The starting design is a nanobody (VHH) that sits against a DNA-binding protein from Clostridia, with CDR3 lying across the target's strands, CDR1 and CDR2 beside a helix, and framework residues against a loop.

Target sequence: MNYMKTGNTYILRIDRGEDIVKAVNDFCRLENITLGSLSGLGAVDSAKLGLYSIEKQEYIVNEFEGEYEITSLIGNITTKDSIPYIHMHMTISDITGAVMGGHLSEARVAVTCEIVIRTAEGTIEREPDPVIGINMMVFPESSL

Starting design: EVQLVESGGGLVQAGGSLRLSCVASGINLSDYENAWYRQPPGNERDWVATIDYGGTSYADSVKGRFTVSRDNAKNTLYLQMNSLEPEDTATYYCWDDNFRIWGQGTLVTVSS

Computed backbone of the complex, before any changes:
């Protein structure tokens, strides 16, 4: 993985064989990025994307192996227990152009993954929902 | 297949101890948040303990009695439960935040 910083912006390249989620998490921890957004594109040969099923009260993980374009990668950066917390969703397309997506849990770069991170000053903490376990953003009382 | 499987539950006398295990397959637990939750009979699921990059945290009701840990070589999350009380009777669930999945649960019954 390589990067450049300019102002409030980081430009990242995640290389073939690297995992996107691990690379972004490790980077945000190293640079102490506590508030921001990200977007990216590229290619993956493996992806694990999820969806919360209200009917089953559980997350369903779909696994993909093969040749895929990353047609969108979006996310935000907040904190939990004062540590960077990254939340990402991804869409991928196959050789027919069919698109699938979800919450991004794991994806291996096939060629390259190019990411822009835009940072902001401040923090927004997360706390777990006691029933579903998902870490929810918590806003200060004066936030409007 | 991505999966979490809990074990180590059972019947125990008040004041006793149990160690729960959660074995993960298809995922790597290191570098991610994992947690234990419990669902007492007839009640909603409650948070018990969390382990992540920054350390561990505990619900007030279990502090000093329960310890969460991970063994990265075995890809296993643990909950050591000491000084068990009847109120600790519940089905205990393992949680992985990255994949947002639960295990199937393991029943702990604490008798007086």
């Amino acid at each position: 993985m390589n990067y450049m910083k300019t102002g409030n912006t980081y430009i990242l390249r995640i290389d073939r064989g690297e995992d996107i989620v691990k690379a972004v998490n490790d980077f945000c921890r190293l640079e102490n990025i506590t508030l921001g957004s990200l977007s990216g594109l590229g290619a993956v040969d493996s992806a694990k994307l999820g969806l919360y099923s209200i009917e089953k009260q559980e997350y369903i993980v779909n696994e993909f192996e093969g040749e895929y374009e990353i047609t969108s990668l979006i996310g935000n950066i907040t904190t939990k227990d004062s540590i960077p917390y990254i939340h990402m969703h991804m869409t991928i397309s196959d050789i027919t152009g069919a698109v699938m997506g979800g919450h991004l849990s794991e994806a291996r770069v096939a060629v390259t993954c190019e990411i822009v991170i835009r940072t902001a000053e401040g923090t927004i903490e997360r706390e777990p929902d006691p029933v579903i376990g998902i870490n929810m953003m918590v806003f200060p009382e004066s936030s409007l | 297949e991505v999966q979490l499987v809990e074990s180590g539950g059972g019947l125990v006398q008040a004041g006793g101890s149990l160690r729960l295990s959660c074995v993960a397959s298809g995922i790597n637990l290191s570098d991610y948040e994992n947690a234990w939750y419990r669902q007492p009979p007839g009640n909603e699921r409650d948070w018990v303990a969390t382990i992540d990059y920054g350390g561990t945290s505990y619900a007030d009701s279990v502090k000093g009695r329960f310890t969460v840990s991970r063994d990265n070589a075995k890809n296993t999350l643990y909950l050591q439960m000491n000084s068990l009380e009847p109120e600790d009777t519940a089905t205990y669930y393992c949680w992985d935040d990255n994949f947002r999945i639960w295990g199937q649960g393991t029943l702990v019954t604490v008798s007086s």

The structures, and the verdicts on whether a mutation helps, harms or preserves binding, are computed rather than measured. Numbering runs sequentially along each chain, without an antibody scheme, and residues belong to the binder unless marked as the target's.

## Round 1: position 52

Q: Asp52 in CDR2 lies near another negative charge, target Asp81. Is D52N likely to reinforce the interaction?

A: Yes, it is predicted to, and this variant becomes the current lead. Asn52 hydrogen-bonds to target Asp81. A neutral amide of similar size probably turns a repulsion into an attraction.

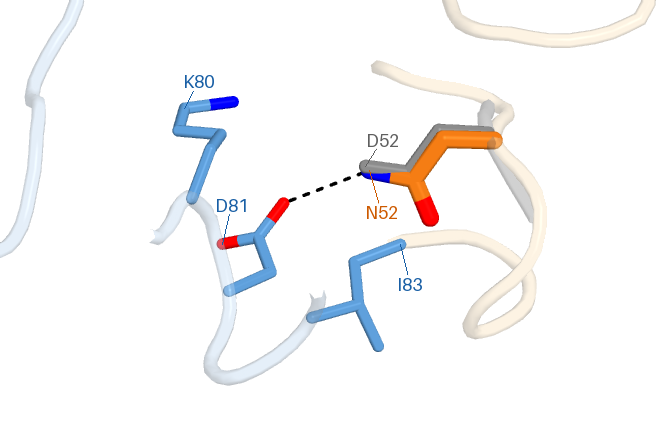
D52N beside target Lys80, Asp81 and Ile83, with the old side chain gray, the new one orange and target residues blue. Only one of the repeated predictions is pictured each time, with dashes for its possible hydrogen bonds; the discussion ignores those that don't recur across predictions.

## Round 2: the CDR2 turn

Q: Asn52 bonds to target Asp81, Tyr53 meets target Arg29 and Ile83, and Gly54 grazes that isoleucine. Do N52G, Y53K and G54N together weaken or strengthen the association?

A: They weaken it in the prediction and are dropped. Asn54 rests against target Ile83, but Gly52 makes no lasting contact and Lys53 brings a positive charge near target Arg29. The lost bonding and new repulsion may outweigh the gain.

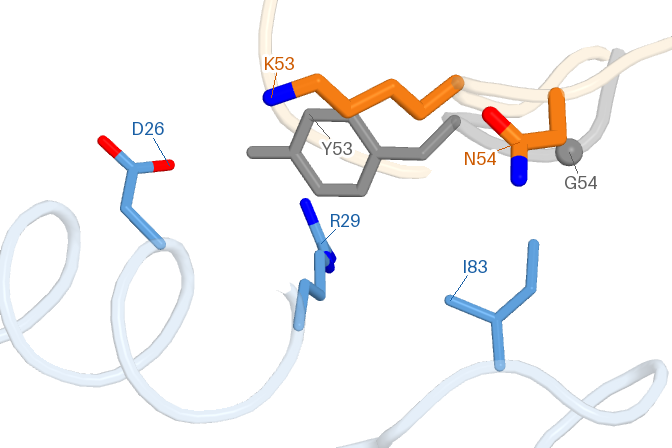
Y53K and G54N with target Asp26, Arg29 and Ile83.

## Round 3: CDR1 and CDR3

Q: Tyr32 lies along the target helix at Val21, Lys22 and Asn25. Asp97 hydrogen-bonds to target Tyr85 and Asn135, and Arg100 to target Tyr59 and His87. How should a variant with Y32G, D97S and R100Y rank against the current lead?

A: Far below it in predicted binding, so the lead stands. The variant cannot be reliably placed on the target. Three well-connected side chains change at once, and none can be singled out.

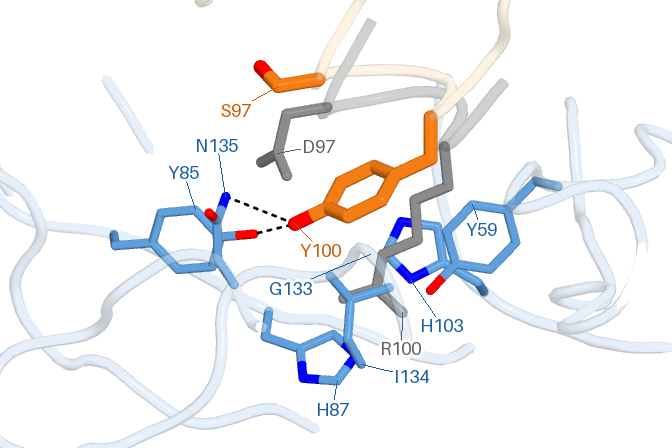
R100Y and D97S near target Tyr59, Tyr85, His87 and Asn135.

## Round 4: position 50

Q: Thr50 in CDR2 only brushes target Lys80. Does T50D bring about stronger binding?

A: No, predicted binding roughly matches the current lead, and Thr50 stays. Asp50 forms a salt bridge with target Lys80 but also approaches target Asp81, so attraction and repulsion may cancel.

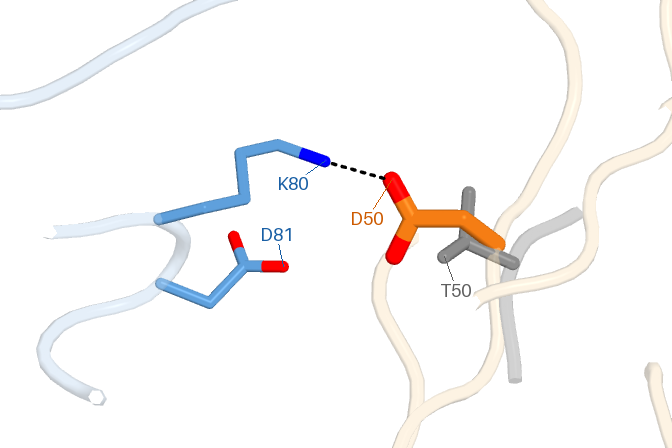
T50D with target Lys80 and Asp81.

## Round 5: positions 29, 30 and 98

Q: Leu29 and Ser30 make no lasting contact, while Asn98 uses its backbone to hydrogen-bond to target His103 and Ser105. Are L29I, S30G and N98R likely to reinforce the interaction?

A: Yes, modelled binding improves, and all three join the current lead. Arg98 keeps those backbone bonds and reaches target Val21. Elsewhere, Asp31 gains a salt bridge with target Arg29, and Phe99 meets target Glu106. Arginine's longer chain and an adjusted CDR1 could both contribute.

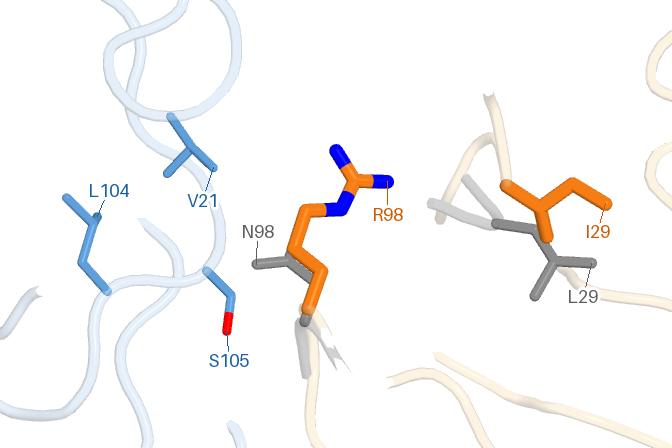
N98R and L29I, with target Val21, Leu104 and Ser105.

## Round 6: two neighboring pairs

Q: Tyr32 lines the target helix, Glu33 pairs with target Lys80, Phe99 covers target Lys48, Val61, Ser105 and Glu106, and Arg100 bonds to target Tyr59 and His87. Do Y32I, E33D, F99Y and R100T weaken or strengthen the association?

A: They are predicted to weaken it greatly and are discarded. No dependable binding arrangement emerges. The shorter side chains at 32, 33 and 100 may fail to reach their former partners.

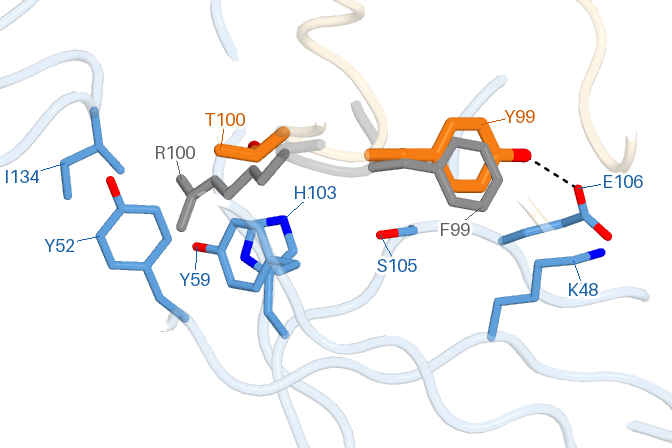
R100T and F99Y near target Lys48, Tyr59, His103 and Ser105.

## Round 7: aspartates and tyrosines

Q: Asp31 and Tyr53 both engage target Arg29, Tyr32 rests on target Val21 and Asn25, and Asp97 bonds to target Tyr85 and Asn135. Where should a variant with D31S, Y32W, Y53P and D97G rank?

A: Far below the current lead in computed binding, so it is set aside. Its position on the target is uncertain. Glycine cannot supply aspartate's side-chain bonds and proline may distort CDR2, but the causes cannot be separated.

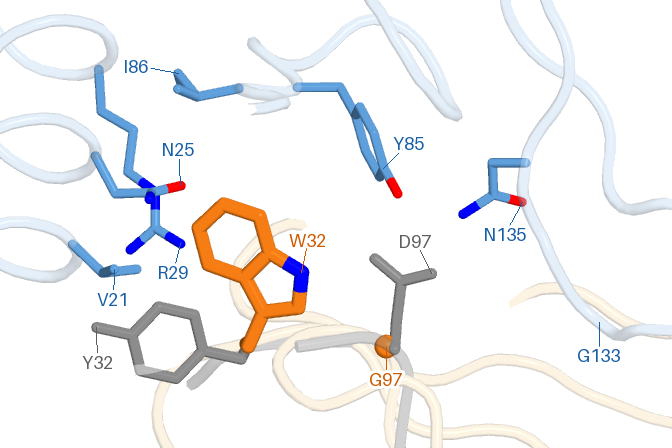
Y32W and D97G, laid onto the earlier design's pose, near target Val21, Asn25, Tyr85 and Asn135.

## Round 8: positions 31, 53 and 100

Q: Asp31 forms a salt bridge with target Arg29, Tyr53 leans on that arginine, and Arg100 bonds to target Tyr59 and His87. Do D31E, Y53M and R100K bring about stronger binding?

A: No, predicted binding weakens sharply, and the lead is unchanged. Met53 still meets target Arg29, but Glu31 hardly touches it. Lys100 lies against target Tyr59 and His103, trading arginine's hydrogen bonds for one to target Tyr85. Every charge is preserved, which suggests that side-chain length and shape matter too.

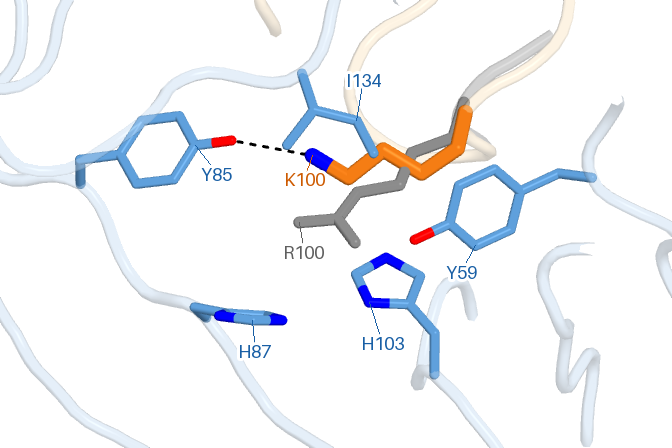
R100K among target Tyr59, Tyr85, His87, His103 and Ile134.

## Round 9: position 95

Q: Trp95 in CDR3 rests against target Gly133 and Ile134. Is W95H likely to reinforce the interaction?

A: No, it is predicted to undermine it severely, and Trp95 stays. His95 finds no stable contact here. Although Arg100 gains a bond to the backbone of target Gly133, Glu33 loses its bond to target Asn135, and Asn52 its bond to target Asp81. In this design, the smaller ring may let the wider interface shift.

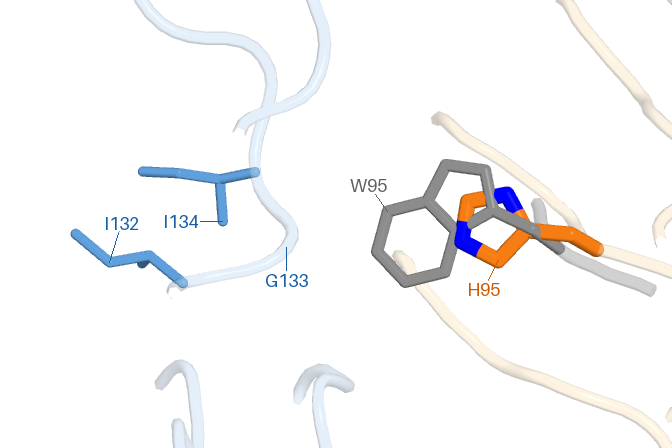
W95H beside target Ile132, Gly133 and Ile134.

## Round 10: across the three loops

Q: Tyr32 meets the target helix, Asn52 bonds to target Asp81, Asp97 to target Tyr85 and Asn135, and Arg100 to target Tyr59 and His87. Do Y32I, N52S, D97N and R100L weaken or strengthen the association?

A: The computed association is much weaker, and none is kept. No trustworthy complex is available to inspect. Disrupted hydrogen bonding is plausible, since all four original residues take part in it.

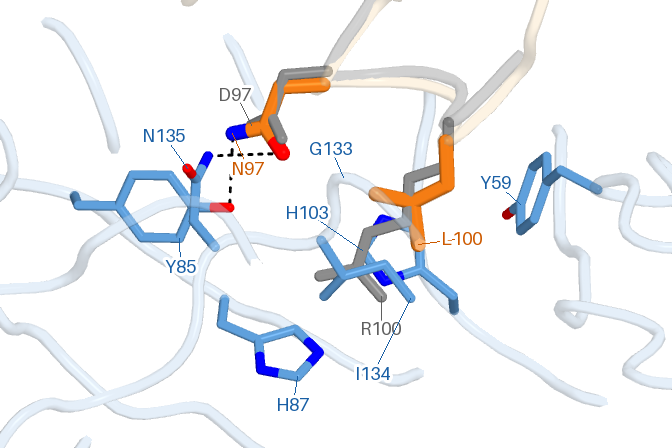
R100L and D97N near target Tyr59, Tyr85, His87 and Asn135.

## Round 11: position 57

Q: Ser57 in CDR2 just skims target Asp81. How should S57T rank against the current lead?

A: About level in predicted binding, so it is not adopted. Thr57 makes the same glancing contact, and its extra methyl group apparently finds little to do at this edge.

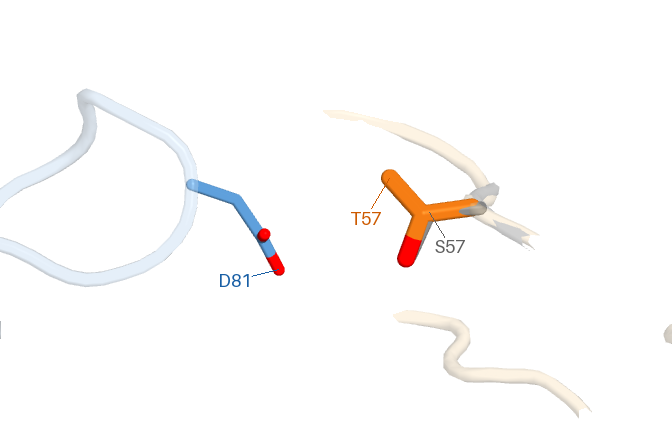
S57T beside target Asp81.

## Round 12: CDR2 and CDR3

Q: Tyr53 leans on target Arg29, Ser57 skims target Asp81, and Asp97 bonds to target Tyr85 and Asn135. Do Y53H, S57M and D97N bring about stronger binding?

A: No, expected binding falls steeply, and the lead stands. The variant has no convincing placement despite retaining Arg100. Asparagine swaps a hydrogen-bond acceptor for a donor, which may upset the bonds at 97, though the CDR2 mutations could also be responsible.

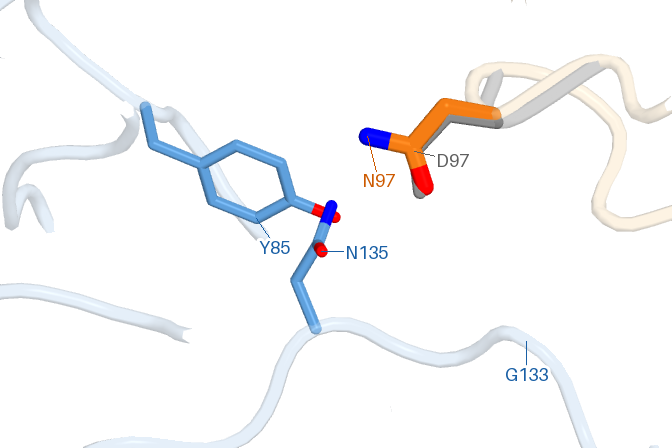
D97N, laid onto the earlier design's pose, with target Tyr85, Gly133 and Asn135.

## Round 13: positions 31, 98 and 99

Q: Asp31 pairs with target Arg29, Arg98 touches target Val21 and Ser105, and Phe99 covers the patch around target Val61. Are D31G, R98G and F99Y likely to reinforce the interaction?

A: No, they are predicted to undermine it badly and are rejected. How this variant would sit is unclear. The glycines remove contacting side chains and may loosen both loops, while tyrosine's hydroxyl may fit poorly.

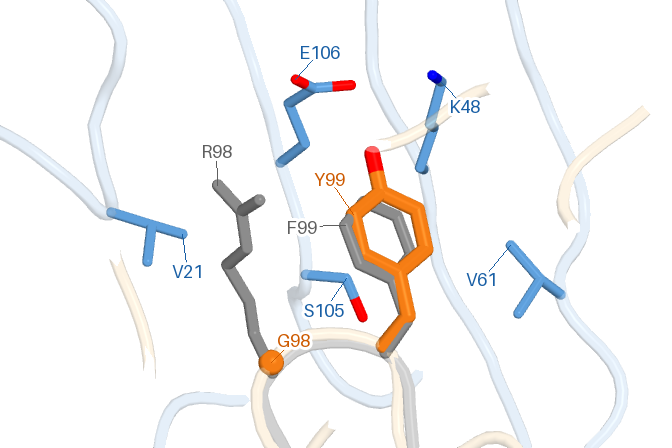
F99Y and R98G, laid onto the earlier design's pose, near target Val21, Lys48, Val61 and Ser105.

## Round 14: positions 53, 57 and 95

Q: Tyr53 touches target Arg29, Ser57 grazes target Asp81, and Trp95 lies on target Gly133 and Ile134. Do Y53V, S57T and W95H weaken or strengthen the association?

A: Neither, as modelled binding is about the same, and the lead is retained. Val53 still meets target Arg29. His95 now touches target Gly133 and hydrogen-bonds to its backbone, while framework Arg45 bonds to the backbone of target Pro130. The cost of W95H therefore seems to depend on context, though the contacts do not explain how the CDR2 mutations offset it.

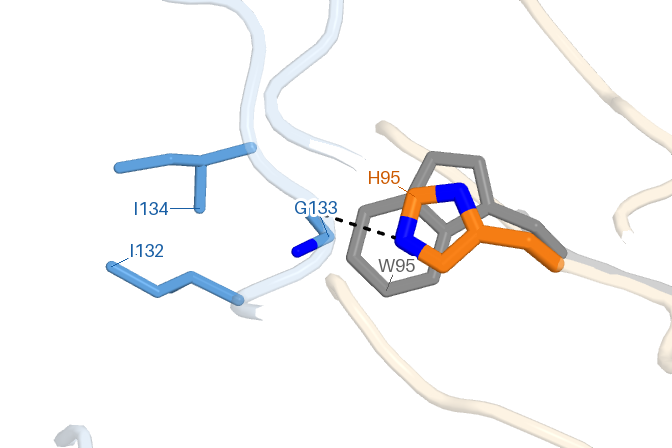
W95H with target Ile132, Gly133 and Ile134.

## Round 15: CDR1 and CDR2

Q: The backbone of Gly26 bonds to target Lys48, Asp31 pairs with target Arg29, and Asn52 bonds to target Asp81. How should a variant with G26S, D31G and N52D rank?

A: Far below the current lead in predicted binding, and it goes no further. Its orientation cannot be established. N52D probably restores the repulsion relieved in round 1, while D31G removes a salt-bridging side chain. The effect of G26S is unknown.

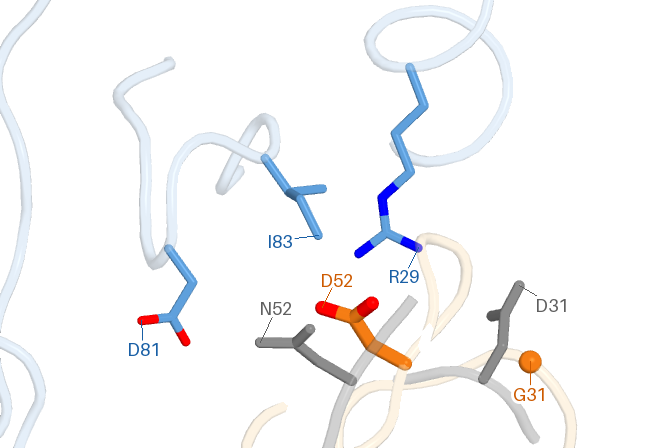
N52D and D31G with target Arg29, Asp81 and Ile83.

## Round 16: aliphatic side chains

Q: Thr50 and Ser57 lightly touch target Asp81, while Arg100 bonds to target Tyr59 and His87 and lies against target His103 and Ile134. Do T50I, S57L and R100I bring about stronger binding?

A: No, computed binding is far weaker, and the lead holds. No reliable fit is found. Isoleucine cannot reproduce arginine's hydrogen bonds, and nonpolar groups may suit the charged patch opposite CDR2 poorly.

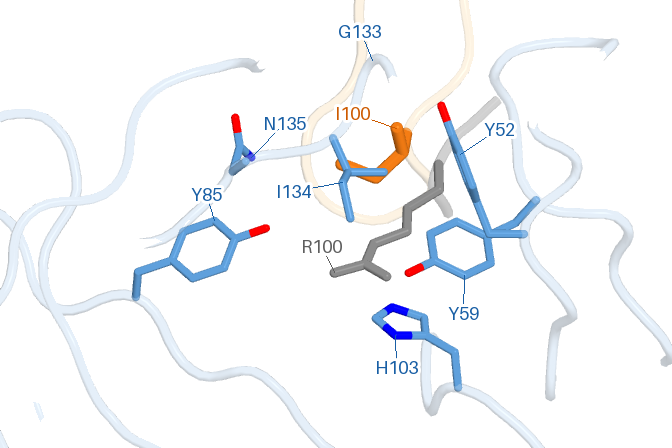
R100I among target Tyr59, Tyr85, His103 and Ile134.

## Round 17: positions 28, 53, 57 and 95

Q: Asn28 has no lasting contact, Tyr53 leans on target Arg29, Ser57 brushes target Asp81, and Trp95 covers target Gly133 and Ile134. Are N28D, Y53W, S57T and W95H likely to reinforce the interaction?

A: Yes, predicted binding improves, and all four enter the current lead. Trp53 spreads across target Arg29, Ile83 and Pro84. His95 bonds to the target backbone at Gly133, and Arg45 to the target backbone at Pro130 and Val131. Asp28 and Thr57 make little or no contact. Comparison with round 14 suggests that the broad ring at 53 helps, although N28D also differs.

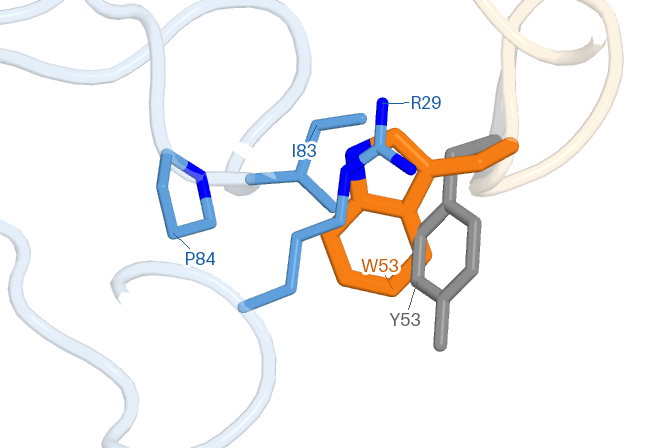
Y53W with target Arg29, Ile83 and Pro84.

## What the target favors

The best design comes from round 17 and carries N28D, L29I, S30G, D52N, Y53W, S57T, W95H and N98R. Its predicted binding is far better than that of the starting design.

Final design: EVQLVESGGGLVQAGGSLRLSCVASGIDIGDYENAWYRQPPGNERDWVATINWGGTTYADSVKGRFTVSRDNAKNTLYLQMNSLEPEDTATYYCHDDRFRIWGQGTLVTVSS

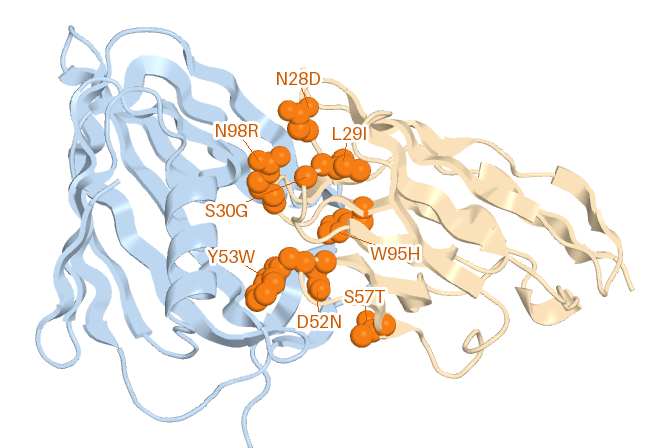
The final complex, with the target pale blue, the binder pale orange and side chains that differ from the start as orange spheres.

The predictions favor a CDR3 with aspartate at 97 for target Tyr85 and Asn135, phenylalanine at 99 over target Val61, and arginine at 100 against target Tyr59, His103 and Ile134. In CDR1, they favor Asp31 and Tyr32 along the target helix and Glu33 opposite target Lys80. Every variant altering these residues fares far worse, though none changes just one residue.

Around that core, they favor a neutral hydrogen-bond donor, asparagine, at 52 facing target Asp81. A broad aromatic at 53 and a long side chain at 98 also appear useful, on the evidence of combined mutations. Position 95 suits tryptophan, or histidine in designs where it bonds to the backbone of target Gly133.

The predictions argue against a negative charge at 52 and, less directly, against a positive charge at 53 or glycine in place of contacting side chains. They also caution against treating similar residues as interchangeable in the core, where reach and hydrogen-bond geometry seem to matter alongside charge.